Interviewer: The target is a flagellar protein from an unclassified Geomicrobium, possibly just one domain of it.

Target sequence: MSVVNELANAFEQLEQRHLYLLELAERKTEEIKQANVKAIQEVVKFEREQVKEVRRLERDRQQMTARVMKEFVPHEPSDVPMSEWVNKLPDEEQSLLTQRSSTLLAAIERLKERNELNQELLSDSLAVVQSTLQMIQPDEEAIAYAPAGSSAKGKNDYQRYSAFDSKA

Starting minibinder: MDEKKNIDDLLKTIEKLNKKMMYFAYMLLFQEPMKKFVKKKREIEKKYGKDERIEKLLQKVYEYLDEKVYKKLEKIDKEFEEEEE

Here is the predicted structure of the unmutated complex.
Amino acid sequence: MSVVNELANAFEQLEQRHLYLLELAERKTEEIKQANVKAIQEVVKFEREQVKEVRRLERDRQQMTARVMKEFVPHEPSDVPMSEWVNKLPDEEQSLLTQRSSTLLAAIERLKERNELNQELLSDSLAVVQSTLQMIQPDEEAIAYAPAGSSAKGKNDYQRYSAFDSKA
Amino acid sequence: MDEKKNIDDLLKTIEKLNKKMMYFAYMLLFQEPMKKFVKKKREIEKKYGKDERIEKLLQKVYEYLDEKVYKKLEKIDKEFEEEEE
């Protein structure tokens, strides 16, 4: 298999993995709406495994990119985006890599859009749960929350309900 | 690389979202015990009025539930810190 075909295959594997992550993100939308604790925990665990696989596939793609660049554009710096050198390849190789990169980017954008929806939905759902917990605190000392451990540990300090309701 | 940056940014967003998903799951898990606590507290106060000894016991139950939630959130934070680095 040519080094260009190997890179094209690496893009395709990344695209397929991102489409799978999109399927999981669509499940997340429903699981947040249904407030299904067990299903939420399971999809997060499975998605974290898929994130590790995406990182591995991206490392492989970067290695194949370096091999293609060494063969076809050996004087280009290794950190230059493909869009800046792919037009220097023969037409067939340029067309293949451009197509595969474009379909991967499209999958990434679809996933990004679903994640933005999930972020907004989750922020709303967290606000509801936080408000419910605030309302059921002991009287007279309930302000926004009354956590026993409101004092921070110092690093990555979470205020109980403000950490959940962060809009930043 | 454009691809590297796009993927890195996306995966960071997914990790942040998953951390919040776990917070949501654990807060939901403790919501039912907290509702039962409040319902029982109201029943006790209606029957006996507000008594200092009873309020002290109810405060201890609240603090126990609150501490369990806090420890779960702390565990989530540690799990996601290890994945980042």
């Amino acid at each position: 298999m040519s080094v260009v075909n190997e890179l094209a295959n690496a893009f395709e594997q990344l695209e397929q993995r991102h489409l799978y992550l999109l399927e999981l993100a669509e499940r997340k939308t429903e699981e947040i709406k249904q407030a299904n604790v067990k299903a939420i925990q399971e999809v997060v665990k499975f998605e974290r495994e898929q994130v590790k696989e995406v990182r591995r596939l991206e490392r492989d793609r970067q290695q194949m990119t370096a091999r293609v660049m060494k063969e076809f554009v050996p004087h280009e710096p290794s950190d230059v985006p493909m869009s800046e050198w792919v037009n220097k390849l023969p037409d067939e190789e340029q067309s293949l890599l451009t197509q595969r990169s474009s379909t991967l980017l499209a999958a990434i954008e679809r996933l990004k859009e679903r994640n933005e929806l999930n972020q907004e939905l989750l922020s709303d759902s967290l606000a509801v749960v936080q408000s419910t917990l605030q309302m059921i605190q002991p009287d007279e000392e309930a302000i926004a929350y009354a956590p026993a451990g409101s004092s921070a540990k110092g690093k990555n300090d979470y205020q109980r309900y403000s950490a959940f309701d962060s809009k930043a | 690389m454009d691809e590297k940056k796009n993927i890195d940014d996306l995966l960071k967003t997914i990790e942040k979202l998953n951390k919040k998903m776990m917070y949501f799951a654990y807060m939901l898990l403790f919501q039912e015990p907290m509702k039962k606590f409040v319902k029982k507290k109201r029943e006790i106060e209606k029957k006996y009025g507000k008594d200092e000894r009873i309020e002290k016991l109810l405060q201890k139950v609240y603090e126990y539930l609150d501490e369990k939630v806090y420890k779960k959130l702390e565990k989530i934070d540690k799990e996601f810190e290890e994945e980042e680095e």

Designer: All structures and outcomes here are computed, not measured, with effects on binding inferred from models of the complex.

Interviewer: What happens when the binder takes E3R, L17K, Y23F and K35R?

Designer: The candidate ranks worse. R3 keeps the glutamate's contacts and adds target L104, but K17 touches only Q119, where leucine also met N118 and L122. Losing that hydrophobic contact may be the cost, though no change is isolated.

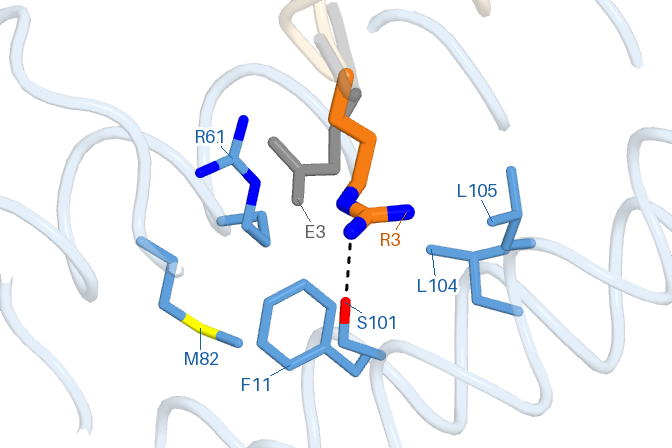
Binder change E3R near target F11, S101 and L104, with the old side chain gray, the new one orange and target residues blue. Throughout, dashed lines are the polar contacts of just the one model drawn; the description keeps to bonds found in a majority of the models.

Interviewer: And K20E with Y70E?

Designer: The ranking hardly moves, so the parent sequence stays. E20 rests against target L122 as lysine did, suggesting that contact needs only the side chain's carbon stem. E70 gives up tyrosine's contact with target R160 at no evident cost.

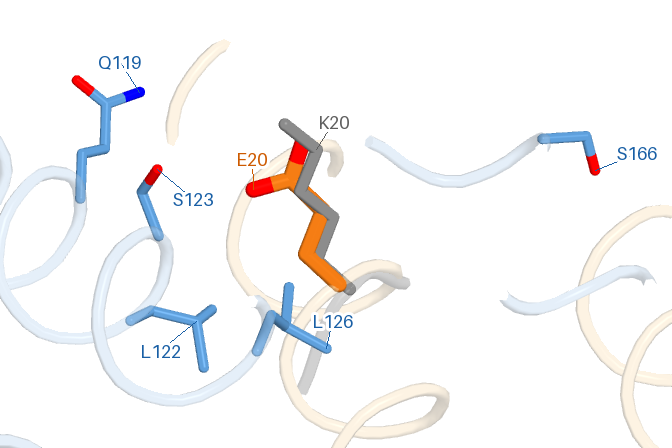
Binder change K20E near target Q119, L122 and S123.

Interviewer: How about L11W, M21V, Y23F and E63I?

Designer: The predicted effect is negative, and the binder shifts. M21 lay among target K28, I32, I40, V44 and L122, while the shorter valine reaches only V44 and L122. W11 also loses target V54. Underfilling the site around position 21 is a plausible cause.

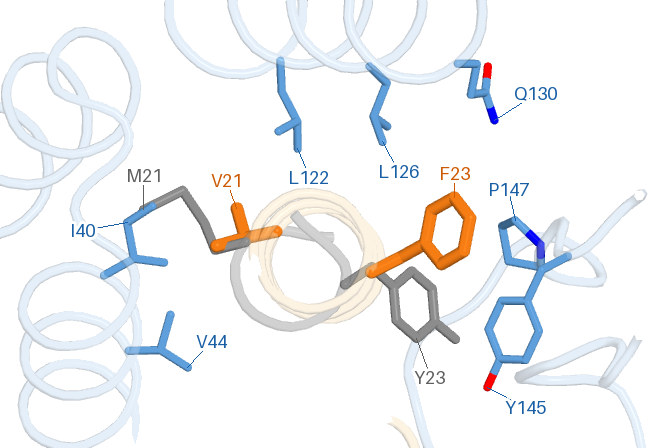
Binder changes M21V and Y23F near target V44, L122 and L126.

Interviewer: What do E3W, F24Y, L29W and E85D do?

Designer: This candidate ranks better and becomes the parent sequence. E3 touched target F11 and hydrogen-bonded to S101, whereas tryptophan's broad ring spreads over F11, R61, S101, L104, L105 and I108, a largely hydrophobic patch. Y24 keeps most of phenylalanine's packing and adds a hydrogen bond to the backbone of target I32. W29 settles against target V37, which leucine only grazed, and D85 stays clear of the target. The credit can't be divided among them.

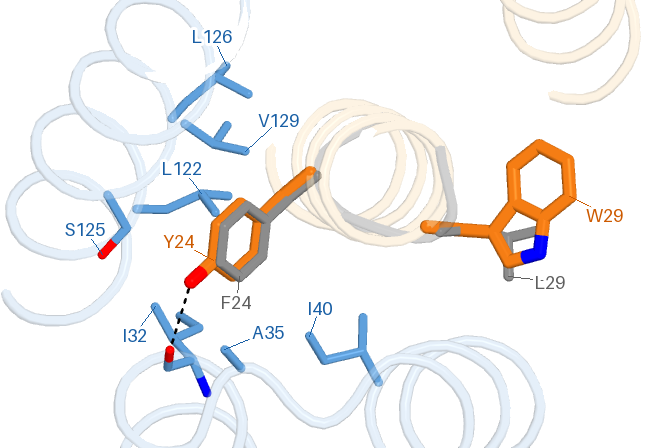
Binder changes F24Y and L29W, with target I32, I40, L122 and L126.

Interviewer: Next come Y23E, Y24F, A25P and E83L.

Designer: They rank worse, with the binder displaced. Positions 23, 24 and 83 lose their steady contacts, and position 25 moves from target I40 to V37. Phenylalanine sat well at 24 in the starting design, so I suspect the proline, which lacks the backbone hydrogen a helix needs.

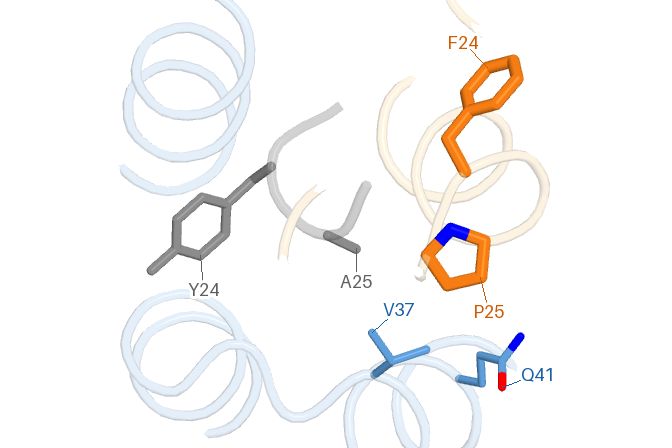
Binder changes Y24F and A25P near target V37 and Q41, with the old binder laid onto the new pose.

Interviewer: What about N18D and E63D?

Designer: The predicted effect is neutral, and neither is kept. N18 hydrogen-bonded to target K28 and E47. Aspartate forms a salt bridge with K28 but puts a negative charge beside E47, so attraction and repulsion may cancel. Position 63 has no lasting contact either way.

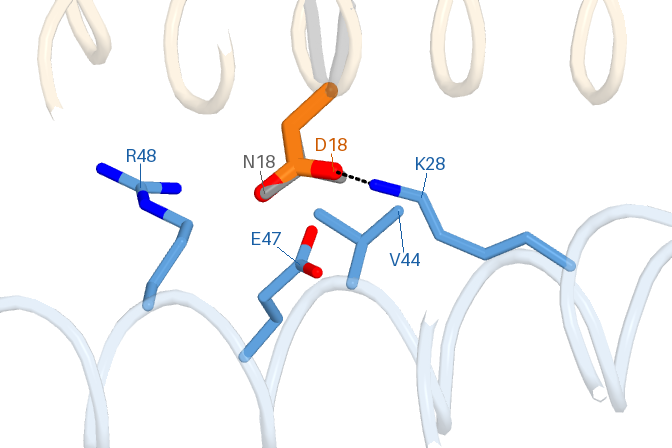
Binder change N18D among target K28, V44, E47 and R48.

Interviewer: Suppose the changes are N6E, Y24I, F80E and E83S.

Designer: That ranks worse, and the binder moves. I24 retains only target L122 and L126, losing the ring's wider packing and the bond to I32. Positions 80 and 83 both let go of target R48. E6 turns a hydrogen bond with target K112 into a salt bridge, apparently too little to compensate.

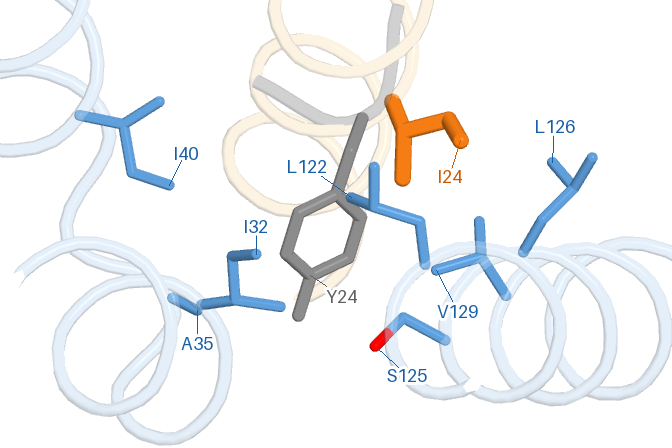
Binder change Y24I, with target I32, I40, L122 and L126.

Interviewer: Where do I14R and K50F land?

Designer: About level with the parent sequence, which stands. R14 preserves isoleucine's contacts with target E47 and V51 and adds a salt bridge to E47, but neighboring binder leucines lose some packing. Position 50 stays off the target.

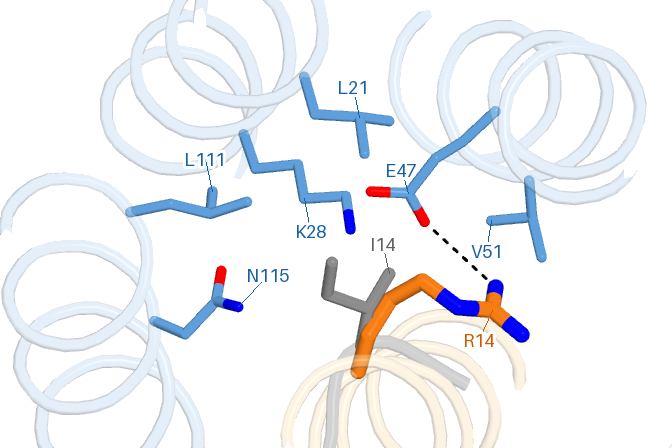
Binder change I14R near target E47 and V51.

Interviewer: And N18R with D66L?

Designer: Again the ranking is essentially unchanged. R18 trades asparagine's hydrogen bonds for packing against target V44 and R48, despite sharing the latter's charge. L66 leans on target Y161, which aspartate only brushed. Position 18 seems to tolerate either charge without benefiting.

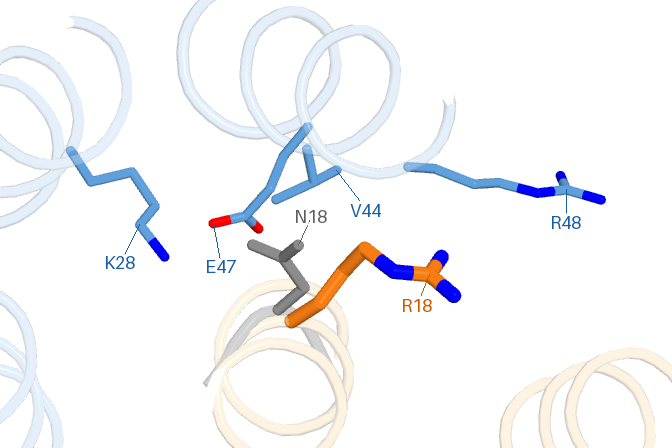
Binder change N18R near target K28, V44 and R48.

Interviewer: How do L11M and F80V fare?

Designer: Their predicted effect is negative. M11 keeps target V51 and V54 but exchanges R55 for L21. The small V80 hardly reaches target R48, where phenylalanine lay, and binder E83 loses its salt bridge to that arginine. Either site could be responsible.

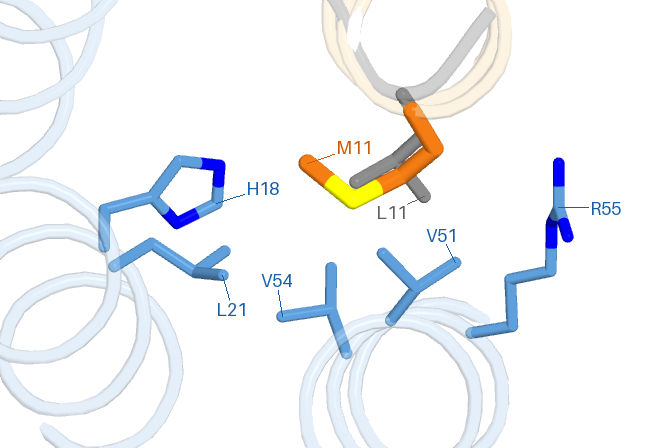
Binder change L11M near target L21, V51, V54 and R55.

Interviewer: What of M1F and D77Y?

Designer: The pair ranks worse. F1 touches target L105 just as methionine did. Y77 replaces a salt bridge to target K167 with packing and a hydrogen bond to its backbone. Losing the charge pair might matter, but the contacts give no clear explanation.

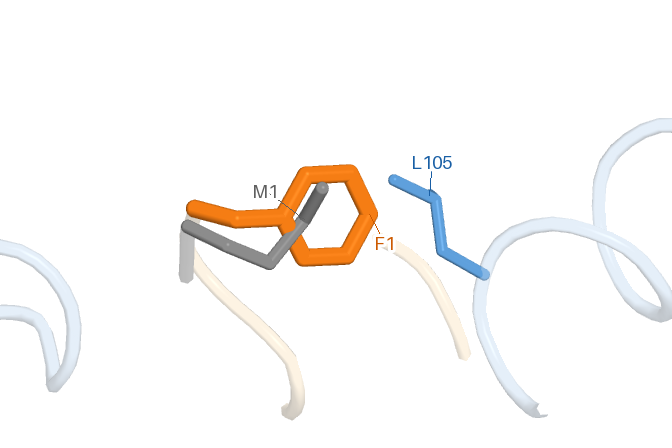
Binder change M1F beside target L105.

Interviewer: Then I7H, Q59D, E63W and E83D?

Designer: They make no real difference to the ranking and aren't kept. W63 reaches target Q137, P138, I143 and S162, where glutamate held nothing, and D59 moves from I143 to P138. H7 hydrogen-bonds to target H18 but loses L14, while D83 still pairs with R48. Binder W3 slips off target F11 and S101, perhaps offsetting the gains.

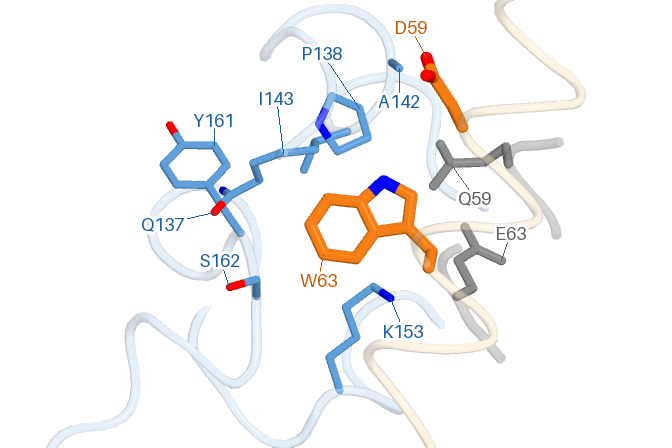
Binder changes E63W and Q59D near target Q137, P138, I143 and S162.

Interviewer: What happens with N18F, M21W, A25M and K41M?

Designer: This candidate ranks far worse, and the binder can't be placed reliably, so there are no new contacts to read. N18, M21 and A25 line one helix face against target K28, I40 and V44, while K41 meets P138. Enlarging that whole face probably overcrowds it.

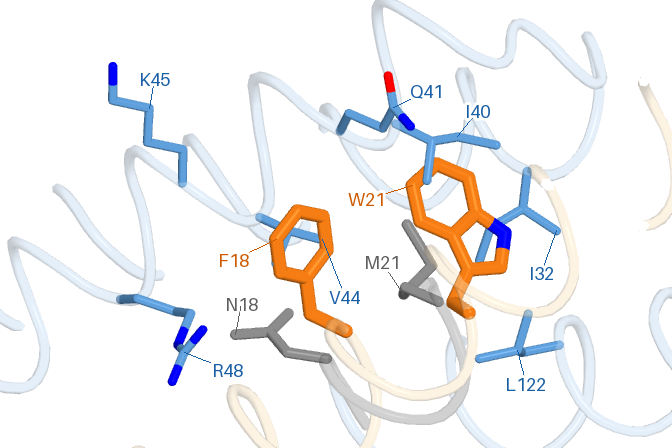
Binder changes M21W and N18F near target I32, I40 and V44, with the variant laid onto the earlier design's pose.

Interviewer: And E63D with E83L?

Designer: The predicted effect is negligible, and the parent sequence remains. Position 63 still has no partner. L83 abandons the salt bridges to target R48 and K52, so those look dispensable, and this change alone is unlikely to explain the setback in the proline candidate.

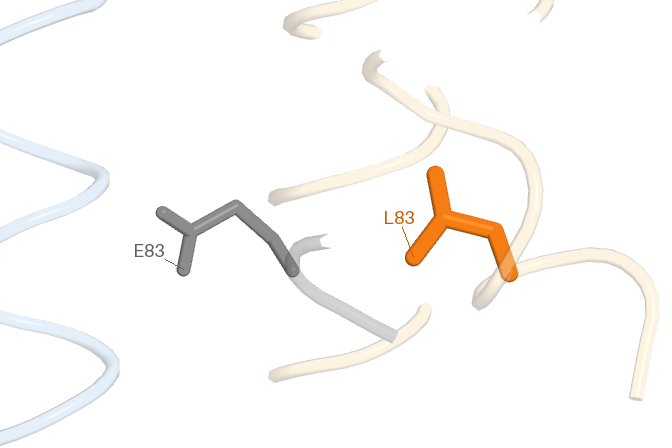
Binder change E83L, with the old binder laid onto the new pose and no target residue close enough to draw.

Interviewer: How about M21I and L73D?

Designer: They rank worse. I21 keeps most of methionine's partners but misses target V44, and binder A25 loses target I40. D73 gives up leucine's contacts with target A163 and K167. Branched residues may fit position 21 less well than flexible methionine, though the new charge at 73 could also be responsible.

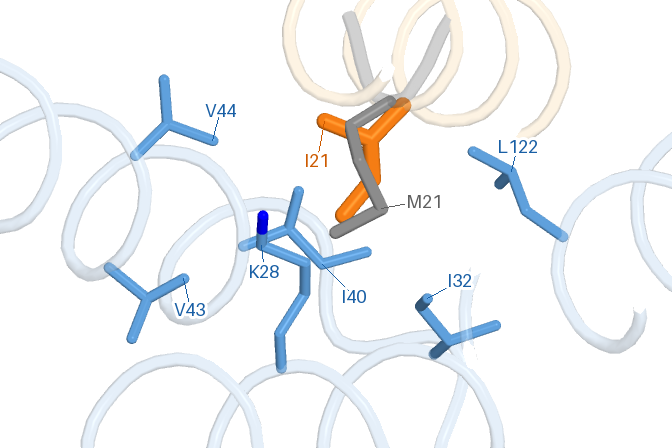
Binder change M21I among target K28, I32, I40, V44 and L122.

Interviewer: What do K4R and P33A give?

Designer: A positive predicted effect, and both join the parent sequence. Their own contacts don't explain it: R4, like lysine, touches target Q62 and makes a backbone hydrogen bond with E58, while position 33 stays off the target. Elsewhere, binder K20 gains bonds to target S123 and D165, and Y23 meets L126. Removing a proline from within the first helix may let it sit better, but that is an inference.

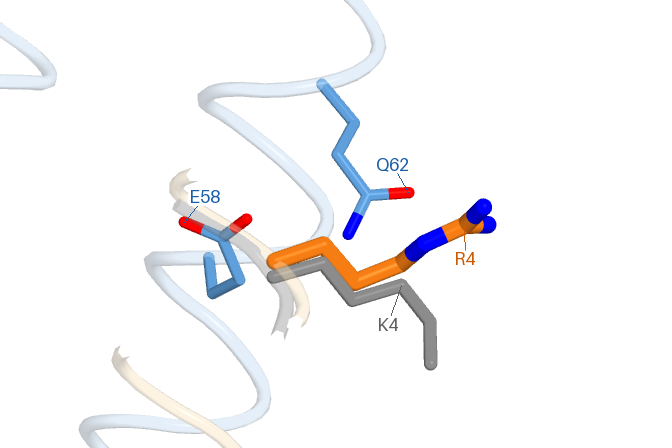
Binder change K4R near target E58 and Q62.

Interviewer: And I14Y, M27I, F80W and E83H?

Designer: The candidate ranks worse, despite added contacts. Y14 extends from target E47 to L21, V51, L111 and N115, and I27 adds V129. W80 stays against target R48, and H83 hydrogen-bonds to it but loses K52. Meanwhile, binder E15 loses its salt bridge to target R55, and L10 leaves I108. The bulkier tyrosine may be disturbing its neighbors.

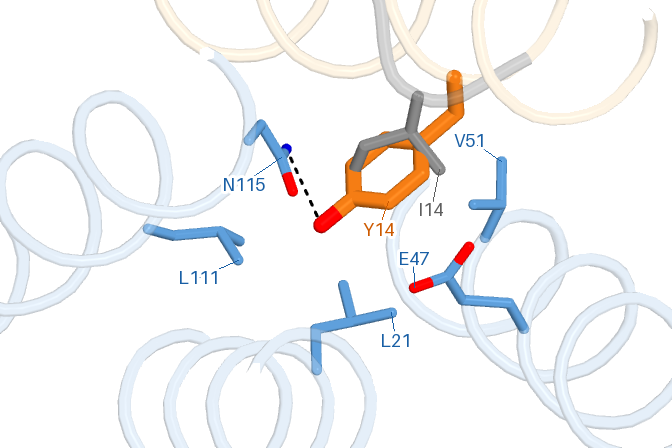
Binder change I14Y among target L21, E47, V51, L111 and N115.

Interviewer: Which design is best overall?

Designer: The one carrying E3W, K4R, F24Y, L29W, P33A and E85D. It ranks better than the start, and its interface is predicted with confidence.

Final sequence: MDWRKNIDDLLKTIEKLNKKMMYYAYMLWFQEAMKKFVKKKREIEKKYGKDERIEKLLQKVYEYLDEKVYKKLEKIDKEFEEEED

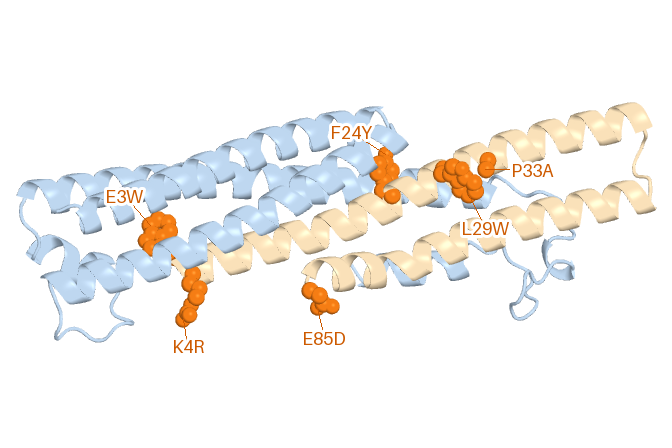
The final complex, with the target pale blue, the binder pale orange and side chains that differ from the start as orange spheres.

Interviewer: So what does this target want from a binder?

Designer: The predictions favor a long first helix with well-fitted hydrophobic side chains. That means tryptophan at binder position 3 against target F11, L104 and L105, leucines at 10, 11 and 17, methionine at 21 between target I32, V44 and L122, and an aromatic ring at 24, with tyrosine able to bond to the backbone of target I32. A small residue suits 25. On the second helix, they favor keeping L73 against the target's tail and F80 against its R48.

Positions 14, 18, 63 and 83 accept some substitutions, and extra salt bridges don't reliably help. The predictions argue against proline within the first helix, branched replacements at 21 or 24, and enlarging 18, 21 and 25 together. Since the changes come in groups, each single-position preference remains an inference.